Reshaping a minibinder against shikimate kinase

Shikimate kinase from Microbacteriaceae poses a mixed chemical problem. Its site combines a phosphate-binding loop, rich in exposed backbone amides, with hydrophobic patches and charges of both signs. A binder must cover the greasy surfaces while accommodating the polar groups between them.

Target sequence: MAIPLAVFIGPPASGKSKVAKRVAAELNVPRLDTDKLVVAQYGPISDIFDQQGEAVFRGYERDAVKNALQEEAIVSLGGGAVLNTDTQNELRRVPVVLLTVSEEAVAERIADPKRPLLRDGISAWKQLVSERMPIYQALAWLTLDTSTGDLEAVAHRVTDWIRSGYPRESSL

Starting binder, 80 residues: GITDDQYEMALFLVQWAYSNQPSTEETKAILAFVDALLEKAAEAAAAGEDPADDPDKDPEDVELVKSLKRFKEKLYAESQ

The two are predicted to dock like this:
């Protein structure tokens, strides 16, 4: 049974998807995103929530994660996936990368300059980060901040970390 | 077009709204964000950009715009 080369976790808009895609390309392996796996198999996530409810979505999410963690791939997890206790136990056995990002950088990444109200509307994001960060930190083997926006440099750093055999002094 | 980071934020906000029954101010913020994304998608379409033709975009991204329109309609209705 294969295991991932790395699993990316972190807040929404931390750059997980872009960094994971670039690492996968550099290593010539597949990239699997668990939210997109749910969408491909079961349909759009908003429709699942609306028509079938959150508990059904969380079951689909759990199945997508379980299957992705058995593949030789770069895996990026949807933001809520880490809350599942079985997923947390499985993640303790694989190389986990946490990508962090400042509130200011997220606001800029998602902002429309003509709509400053959007900055005030990230309060749900802030609450999520506050609640989940202890879980993220407990799982991570490597933590990298993406606030400066140089996601190519972050991807190269992760690729080098993987190729070097996951050295333990991972906070740079 | 809609970026990967905006896609992730949209998915998070949809999930959060269904789970947490947003306040009036939170609803306004979510609707403003969704409107901005729909405007970006419309501008990309007007410029002849088709996300389905972009090899860097995943097929699942195409359905996001349609699902965001449905989400917006539901959230507006509940806020009335």
């Amino acid at each position: 049974m294969a295991i991932p080369l790395a699993v990316f976790i972190g807040p929404p808009a931390s750059g997980k998807s872009k960094v994971a895609k670039r690492v996968a390309a550099e290593l010539n392996v597949p990239r699997l995103d668990t939210d997109k796996l749910v969408v491909a198999q079961y349909g759009p996530i908003s429709d699942i929530f609306d028509q079938q409810g959150e508990a059904v979505f969380r079951g689909y999410e759990r199945d997508a994660v379980k299957n992705a963690l058995q593949e030789e791939a770069i895996v990026s997890l949807g933001g809520g996936a880490v809350l599942n206790t079985d997923t947390q136990n499985e993640l303790r056995r694989v190389p986990v990368v946490l990508l962090t990002v400042s509130e200011e950088a997220v606001a800029e990444r998602i902002a429309d300059p003509k709509r400053p109200l959007l900055r005030d509307g990230i309060s749900a994001w802030k609450q999520l980060v506050s609640e989940r960060m202890p879980i993220y930190q407990a799982l991570a083997w490597l933590t990298l901040d993406t606030s400066t926006g140089d996601l190519e440099a972050v991807a190269h750093r992760v690729t080098d970390w993987i190729r070097s055999g996951y050295p333990r002094e991972s906070s740079l | 077009g809609i970026t990967d980071d905006q896609y992730e934020m949209a998915l998070f906000l949809v999930q959060w709204a269904y789970s947490n029954q947003p306040s009036t101010e939170e609803t306004k913020a979510i609707l403003a964000f969704v409107d901005a994304l729909l405007e970006k998608a419309a501008e990309a379409a007007a410029a002849g950009e088709d996300p389905a033709d972009d090899p860097d975009k995943d097929p699942e991204d195409v359905e996001l715009v349609k699902s965001l329109k449905r989400f917006k309609e539901k959230l507006y209705a509940e806020s009335q």

All structures and binding effects here are computed rather than measured, and they may be mistaken. The binder's first helix supplies most of the starting contacts, with help from two more helices and a loop. Each mutant is built on the running best and compared with it. Its mutations arrive together, so individual effects can only be inferred. Residues belong to the binder unless identified as the target's.

Relative to the starting design, M9L/S19A/K28E makes the predicted interaction weaker. Met9 lies against the target's Ile110 and Trp125, whereas Leu9 trades the tryptophan for the target's Val106. Ala19 has no hydroxyl to continue the hydrogen bond from Ser19 to the target's Glu54, and position 28 makes no lasting contact either way. The lost aromatic packing and hydrogen bond may both contribute.

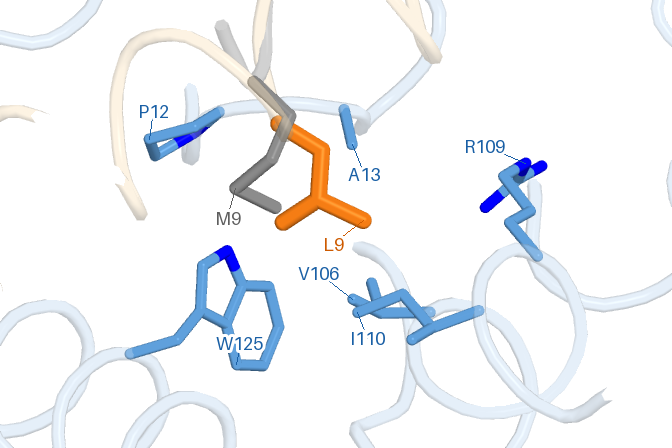
M9L near the target's Val106, Ile110 and Trp125, with the old side chain gray, the new one orange and target residues blue. These views use one predicted model apiece and draw its polar contacts as dashes; the discussion ignores those that don't recur across predictions.

Once D4W/Q6E/Y7W is made, the binder is expected to grip the target far more loosely. Trp4 reaches the target's Ser17 and Lys36 but gives up the salt bridge from Asp4 to the target's Lys21. Glu6 settles against the target's Ile110, and Trp7 finds no partner. An aromatic ring seems a poor substitute for a carboxylate among these lysines.

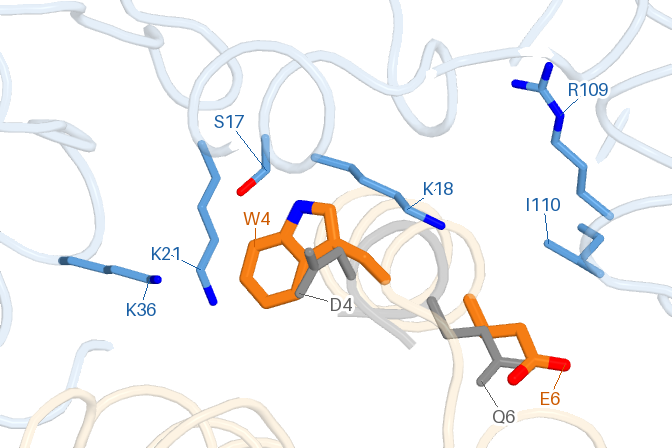
D4W and Q6E with the target's Ser17, Lys21, Lys36 and Ile110.

From what the model says, F12W/K28R/E60K likely diminishes binding. Trp12 touches the same target residues as Phe12, namely Pro12, Ala124, Trp125 and Leu128, while Arg28 only grazes the surface. Charge reversal is the clearer suspect: Lys60 sits near the target's like-charged Lys21, and Asp58 and Asp61 each lose a salt bridge.

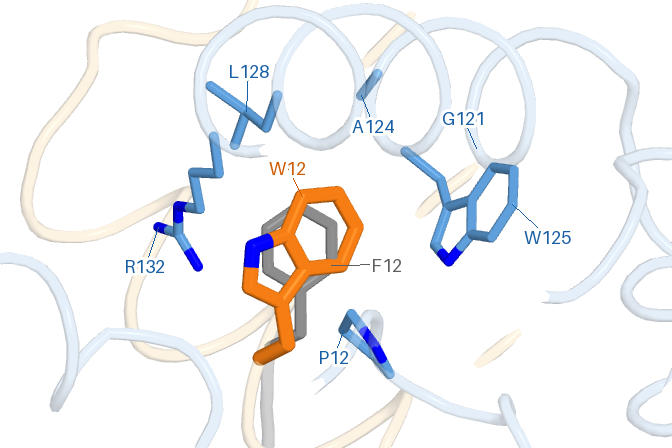
F12W among the target's Pro12, Ala124, Trp125 and Leu128.

Y7V/Q15P/A29V makes the predicted interaction stronger. Gln15 had touched the target's Phe49 and hydrogen-bonded to its Arg58. Pro15 forgoes that bond and nestles against the target's Ile45, Phe49 and Phe57. Proline usually strains a helix, but its compact nonpolar ring may suit this patch. Val29 adds packing on the target's Ile122, Val7 brushes the target's Lys36, and Glu8 gains a hydrogen bond to the backbone of the target's Lys16. This mutant becomes the running best.

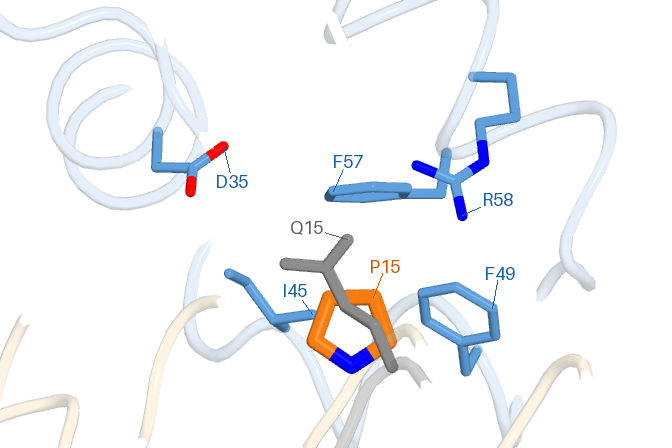
Q15P beside the target's Ile45, Phe49, Phe57 and Arg58.

With P15I/Y18F/S19A, the modelled grip is much looser than that of the running best. Ile15 touches the same three hydrophobic residues as proline. However, Phe18 and Ala19 each lack a hydroxyl, which removes hydrogen bonds to the target's Asp50 and Glu54, respectively. Leaving those carboxylates without their donors plausibly costs binding.

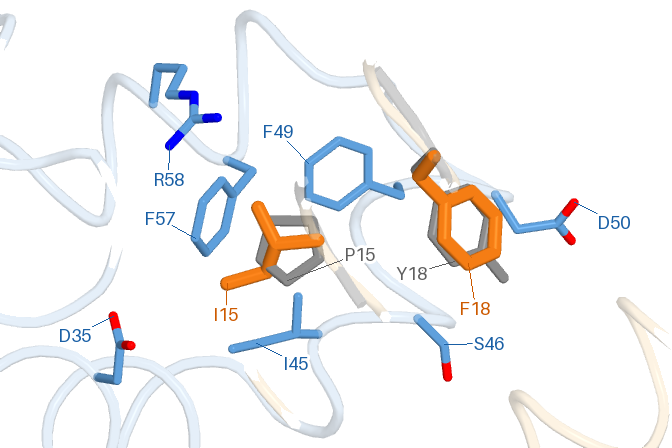
P15I and Y18F with the target's Ile45, Phe49, Asp50 and Phe57.

The model suggests that E8W/A32I/E63I sharply diminishes binding. The binder can no longer be placed reliably, so only the old contacts are informative. Glu8 had accepted backbone hydrogen bonds from the target's Ala13, Lys16 and Ser17 and paired with that lysine's charge, much as a phosphate might. Tryptophan cannot do this. Larger or less polar replacements could also disturb Ala32, against the target's Leu117 and Leu118, and Glu63, against its Val39.

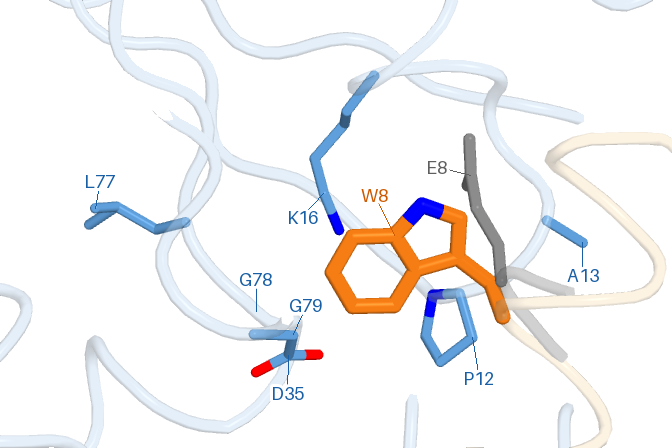
E8W with the target's Pro12, Ala13, Lys16 and Asp35.

Relative to the running best, E8Y/Y18E/E60V makes the computed interaction far weaker. Again the model finds no dependable placement. Tyr8 removes the carboxylate from the target's phosphate-binding loop, Glu18 puts an acid where tyrosine had bonded to the target's Asp50, and Val60 removes one beside the target's Lys36. Losing Glu8 is the feature shared with the previous mutant.

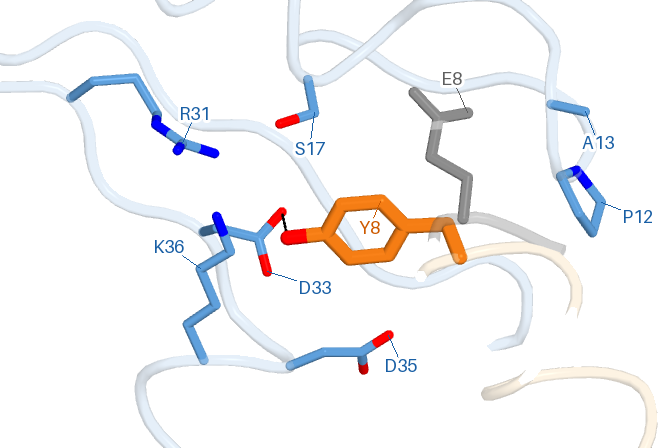
E8Y with the target's Pro12, Ala13, Ser17 and Asp35.

Once P15Q/S19R/F71L is made, the predicted hold on the target loosens greatly. Restoring Gln15 recovers the hydrogen bond to the target's Arg58 but surrenders proline's hydrophobic packing. Arg19 forms a salt bridge with the target's Glu54, yet also approaches its Arg58 and Arg132, where repulsion may cancel the benefit. Leu71 gains contact with the target's Phe49, while Tyr18 loses its hydrogen bond.

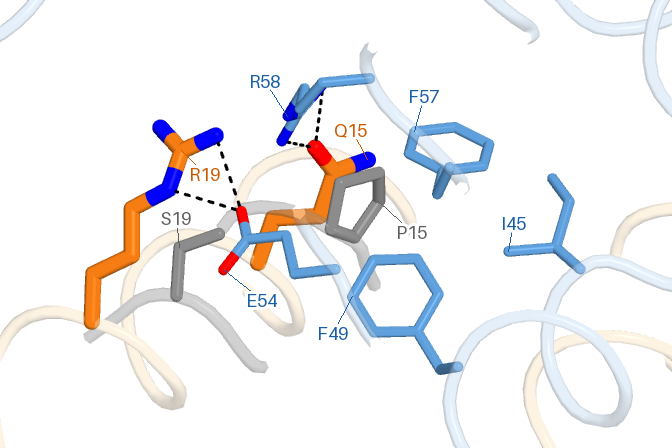
P15Q and S19R near the target's Phe49, Glu54, Phe57 and Arg58.

According to the model, V29S/E63M/R70K likely enhances binding. Met63 keeps glutamate's contact with the target's Val39 and extends to its Gly43, a surface that may favor an uncharged chain. Arg70 had paired with the target's Asp50; Lys70 pairs with its Asp47, and Lys74 takes up the vacated aspartate. Tyr18 gains a hydrogen bond to the backbone of the target's Ser46. These gains apparently outweigh Ser29 letting go of the target's Ile122, and this mutant is the new running best.

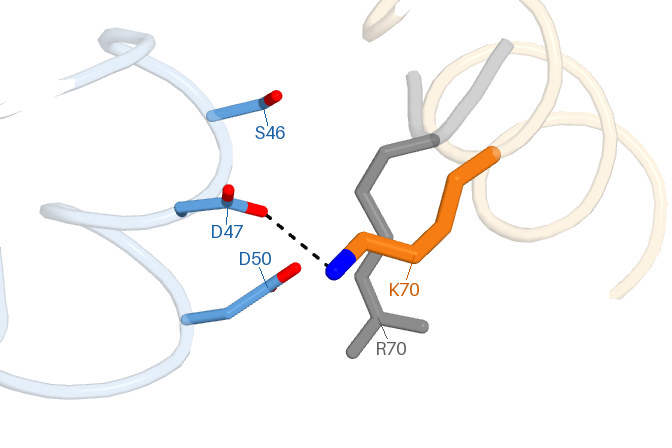
R70K beside the target's Ser46, Asp47 and Asp50.

L11F/F12Y/K74R makes the predicted interaction weaker. Phe11 adds the target's Val39 and Ile45 to leucine's contacts, and Arg74 preserves the salt bridge to the target's Asp50. Tyr12, however, loses phenylalanine's packing on the target's Ala124 and Trp125, perhaps because a hydroxyl fits this nonpolar pocket poorly. Asp5 and Tyr18 each lose a bond to the target's backbone.

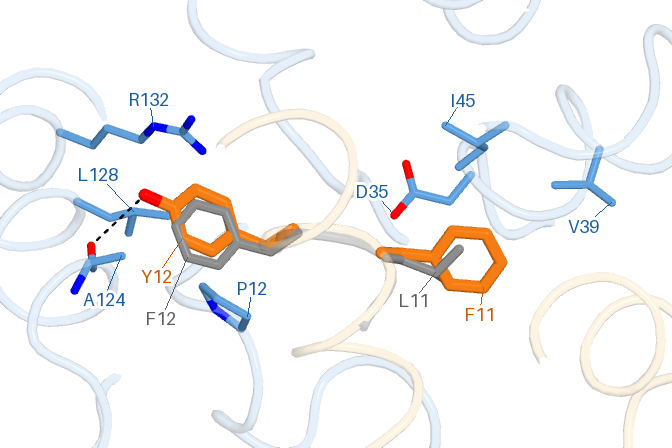
L11F and F12Y with the target's Val39, Ile45, Ala124 and Leu128.

With D4F/L13Y/K70M in place, the binder is expected to grip far more loosely. Phe4 and Met70 are uncharged, so the salt bridges to the target's Lys21 and Asp47 disappear. Tyr13 touches the target's Ala124 instead of its Ile122. Asp5 and Glu8 also lose hydrogen bonds to the phosphate-binding loop, suggesting that the first helix sits less well.

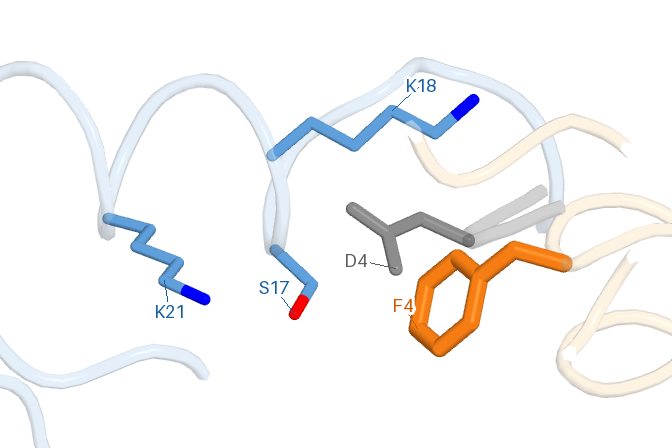
D4F near the target's Ser17, Lys18 and Lys21.

From what the model says, M9L/W16Y/S29A likely diminishes binding by a wide margin. This time Leu9 keeps both of methionine's partners and adds others. Tyr16 shifts from the target's Ala124 to its Leu128, and Ala29 meets the target's Asp120. These contacts do not readily explain the drop, although Asp5 and Glu8 again lose bonds to the target's backbone.

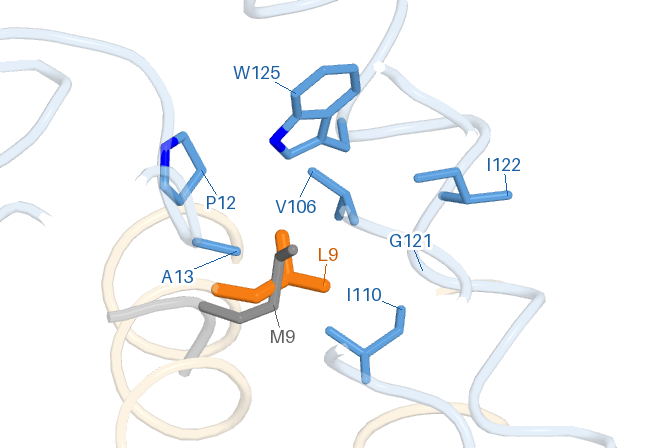
M9L among the target's Pro12, Ile110, Gly121 and Trp125.

Relative to the running best, E43P/D61E/F71H makes the modelled interaction much weaker. Glu61, one carbon longer than aspartate, switches its salt bridge from the target's Lys36 to its Lys21. His71 still touches the target's Ser46. Pro43 gives up only a slight contact but may distort the second helix, and Glu26 now lies unfavorably close to the target's Asp120.

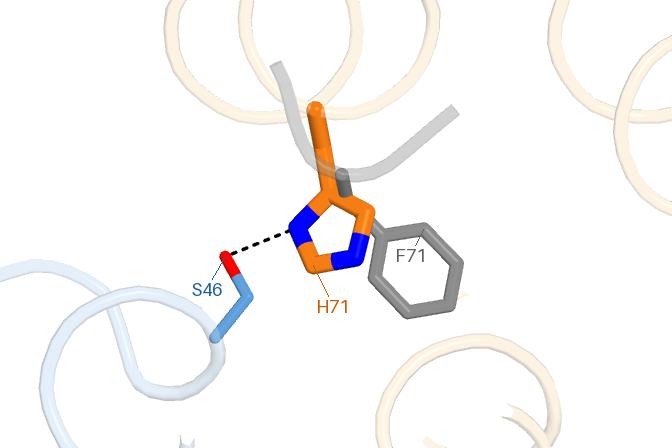
F71H next to the target's Ser46.

Once Q6E/E60Q/M63F is made, the computed grip slackens considerably. Glu6, like glutamine, hardly reaches the target's Arg109. Gln60 loses both its charge beside the target's Lys36 and its contact with the target's Val39. Phe63 keeps that valine but misses the target's Gly43, perhaps because a rigid ring cannot follow the surface as methionine does. Ala32 and Phe33 also lose hydrophobic contacts.

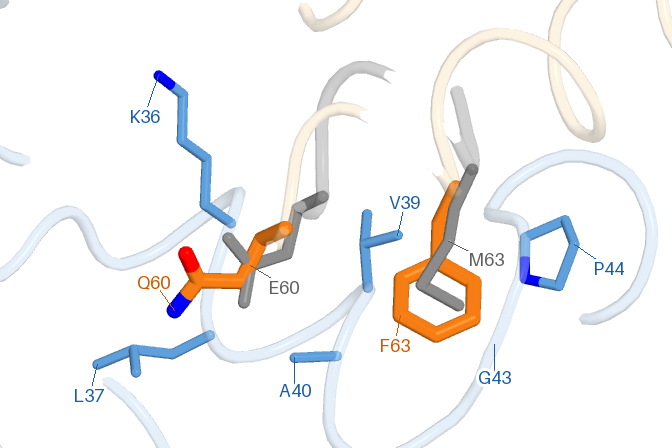
E60Q and M63F with the target's Lys36, Val39, Ala40 and Gly43.

The model indicates that D4S/V7N/E60Q greatly diminishes binding. Ser4 cannot keep the salt bridge to the target's Lys21, and Asn7 remains as peripheral as valine. Here Gln60 retains all of glutamate's packing. Removing two negative charges opposite a lysine-rich surface is a plausible cause, together with fewer hydrogen bonds from Asp5 and Glu8.

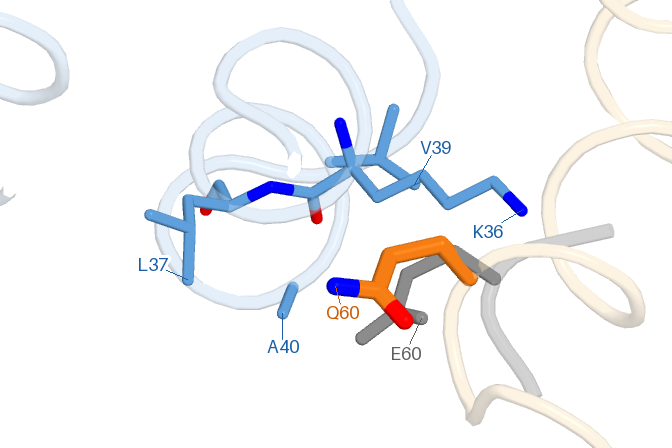
E60Q beside the target's Lys36, Val39 and Ala40.

V7S/L13N/E60D makes the predicted interaction far weaker. Ser7 has no steady partner, and Asn13 exchanges leucine's packing on the target's Ile122 for a hydrogen bond to the backbone of its Gly121. Asp60 keeps the charge but only skims the target's Lys36, leaving its Val39 and Ala40 behind. Length may therefore matter alongside charge at position 60.

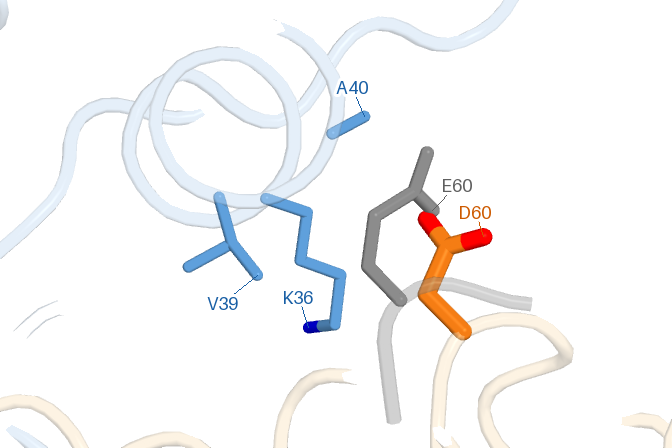
E60D with the target's Lys36, Val39 and Ala40.

With V7W/Y18L/F33A, the binder is predicted to hold the target much more loosely. Leu18 loses everything tyrosine provided: packing on the target's Phe49 and hydrogen bonds to its Ser46 backbone and Asp50. Ala33 touches the target's Leu118 but abandons its Ile110 and Ile122, while Trp7 finds nothing to rest on. Shrinking two well-seated aromatic residues probably accounts for much of the loss.

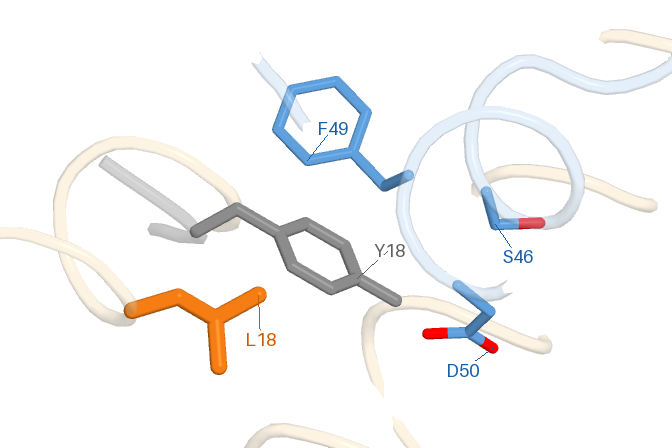
Y18L with the target's Ser46, Phe49 and Asp50.

From what the model says, L11A/V14A/D58E likely diminishes binding substantially. The alanines give up nearly all the packing of Leu11 on the target's Asp35 and Lys36, and of Val14 on its Ile45 and Ser46. Asp58 had formed salt bridges with the target's Lys21, Arg31 and Lys36, but Glu58 keeps none. Preserving a charge does not guarantee preserving its position.

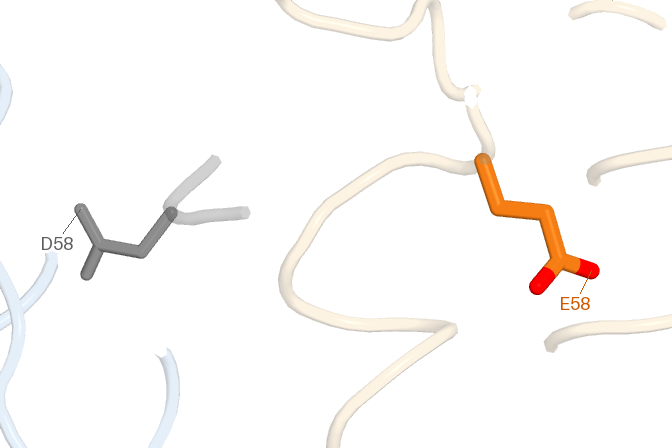
D58E, with the old binder laid onto the new pose and no target residue close enough to draw.

The overall best is the design produced by Y7V/Q15P/A29V followed by V29S/E63M/R70K. It has a confidently modelled interface and is predicted to bind far better than the start.

Final binder: GITDDQVEMALFLVPWAYSNQPSTEETKSILAFVDALLEKAAEAAAAGEDPADDPDKDPEDVMLVKSLKKFKEKLYAESQ

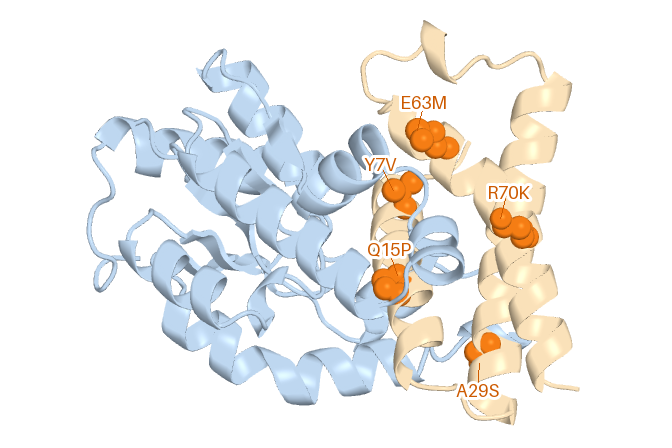
The whole final complex, with the target pale blue, the binder pale orange and side chains that differ from the start as orange spheres.

The predictions favor a binder that presents acids to this target's basic face. Glu8 sits in the phosphate-binding loop with Asp5 alongside, while Asp4, Asp58, Glu60 and Asp61 face the region around the target's Lys21, Arg31 and Lys36. Across the site, the target's Asp47, Asp50 and Glu54 are met by lysines at 70 and 74 and the hydroxyls of Tyr18 and Ser19.

Between these polar anchors, the favored side chains are nonpolar: Met9, Phe12, Leu13 and Phe33 around the target's Ile110, Ile122 and Trp125; Val14 and Pro15 at its Ile45 and Phe49 patch; Leu11 beside its Lys36; and Met63 over its Val39. Although no mutation is tested alone, the predictions argue against replacing the acids with aromatics, stripping the hydroxyls, trimming packed side chains to alanine, or placing positive charge near the target's lysines and arginines. Even swaps between aspartate and glutamate call for caution, because this site appears to need the right reach as well as the right charge.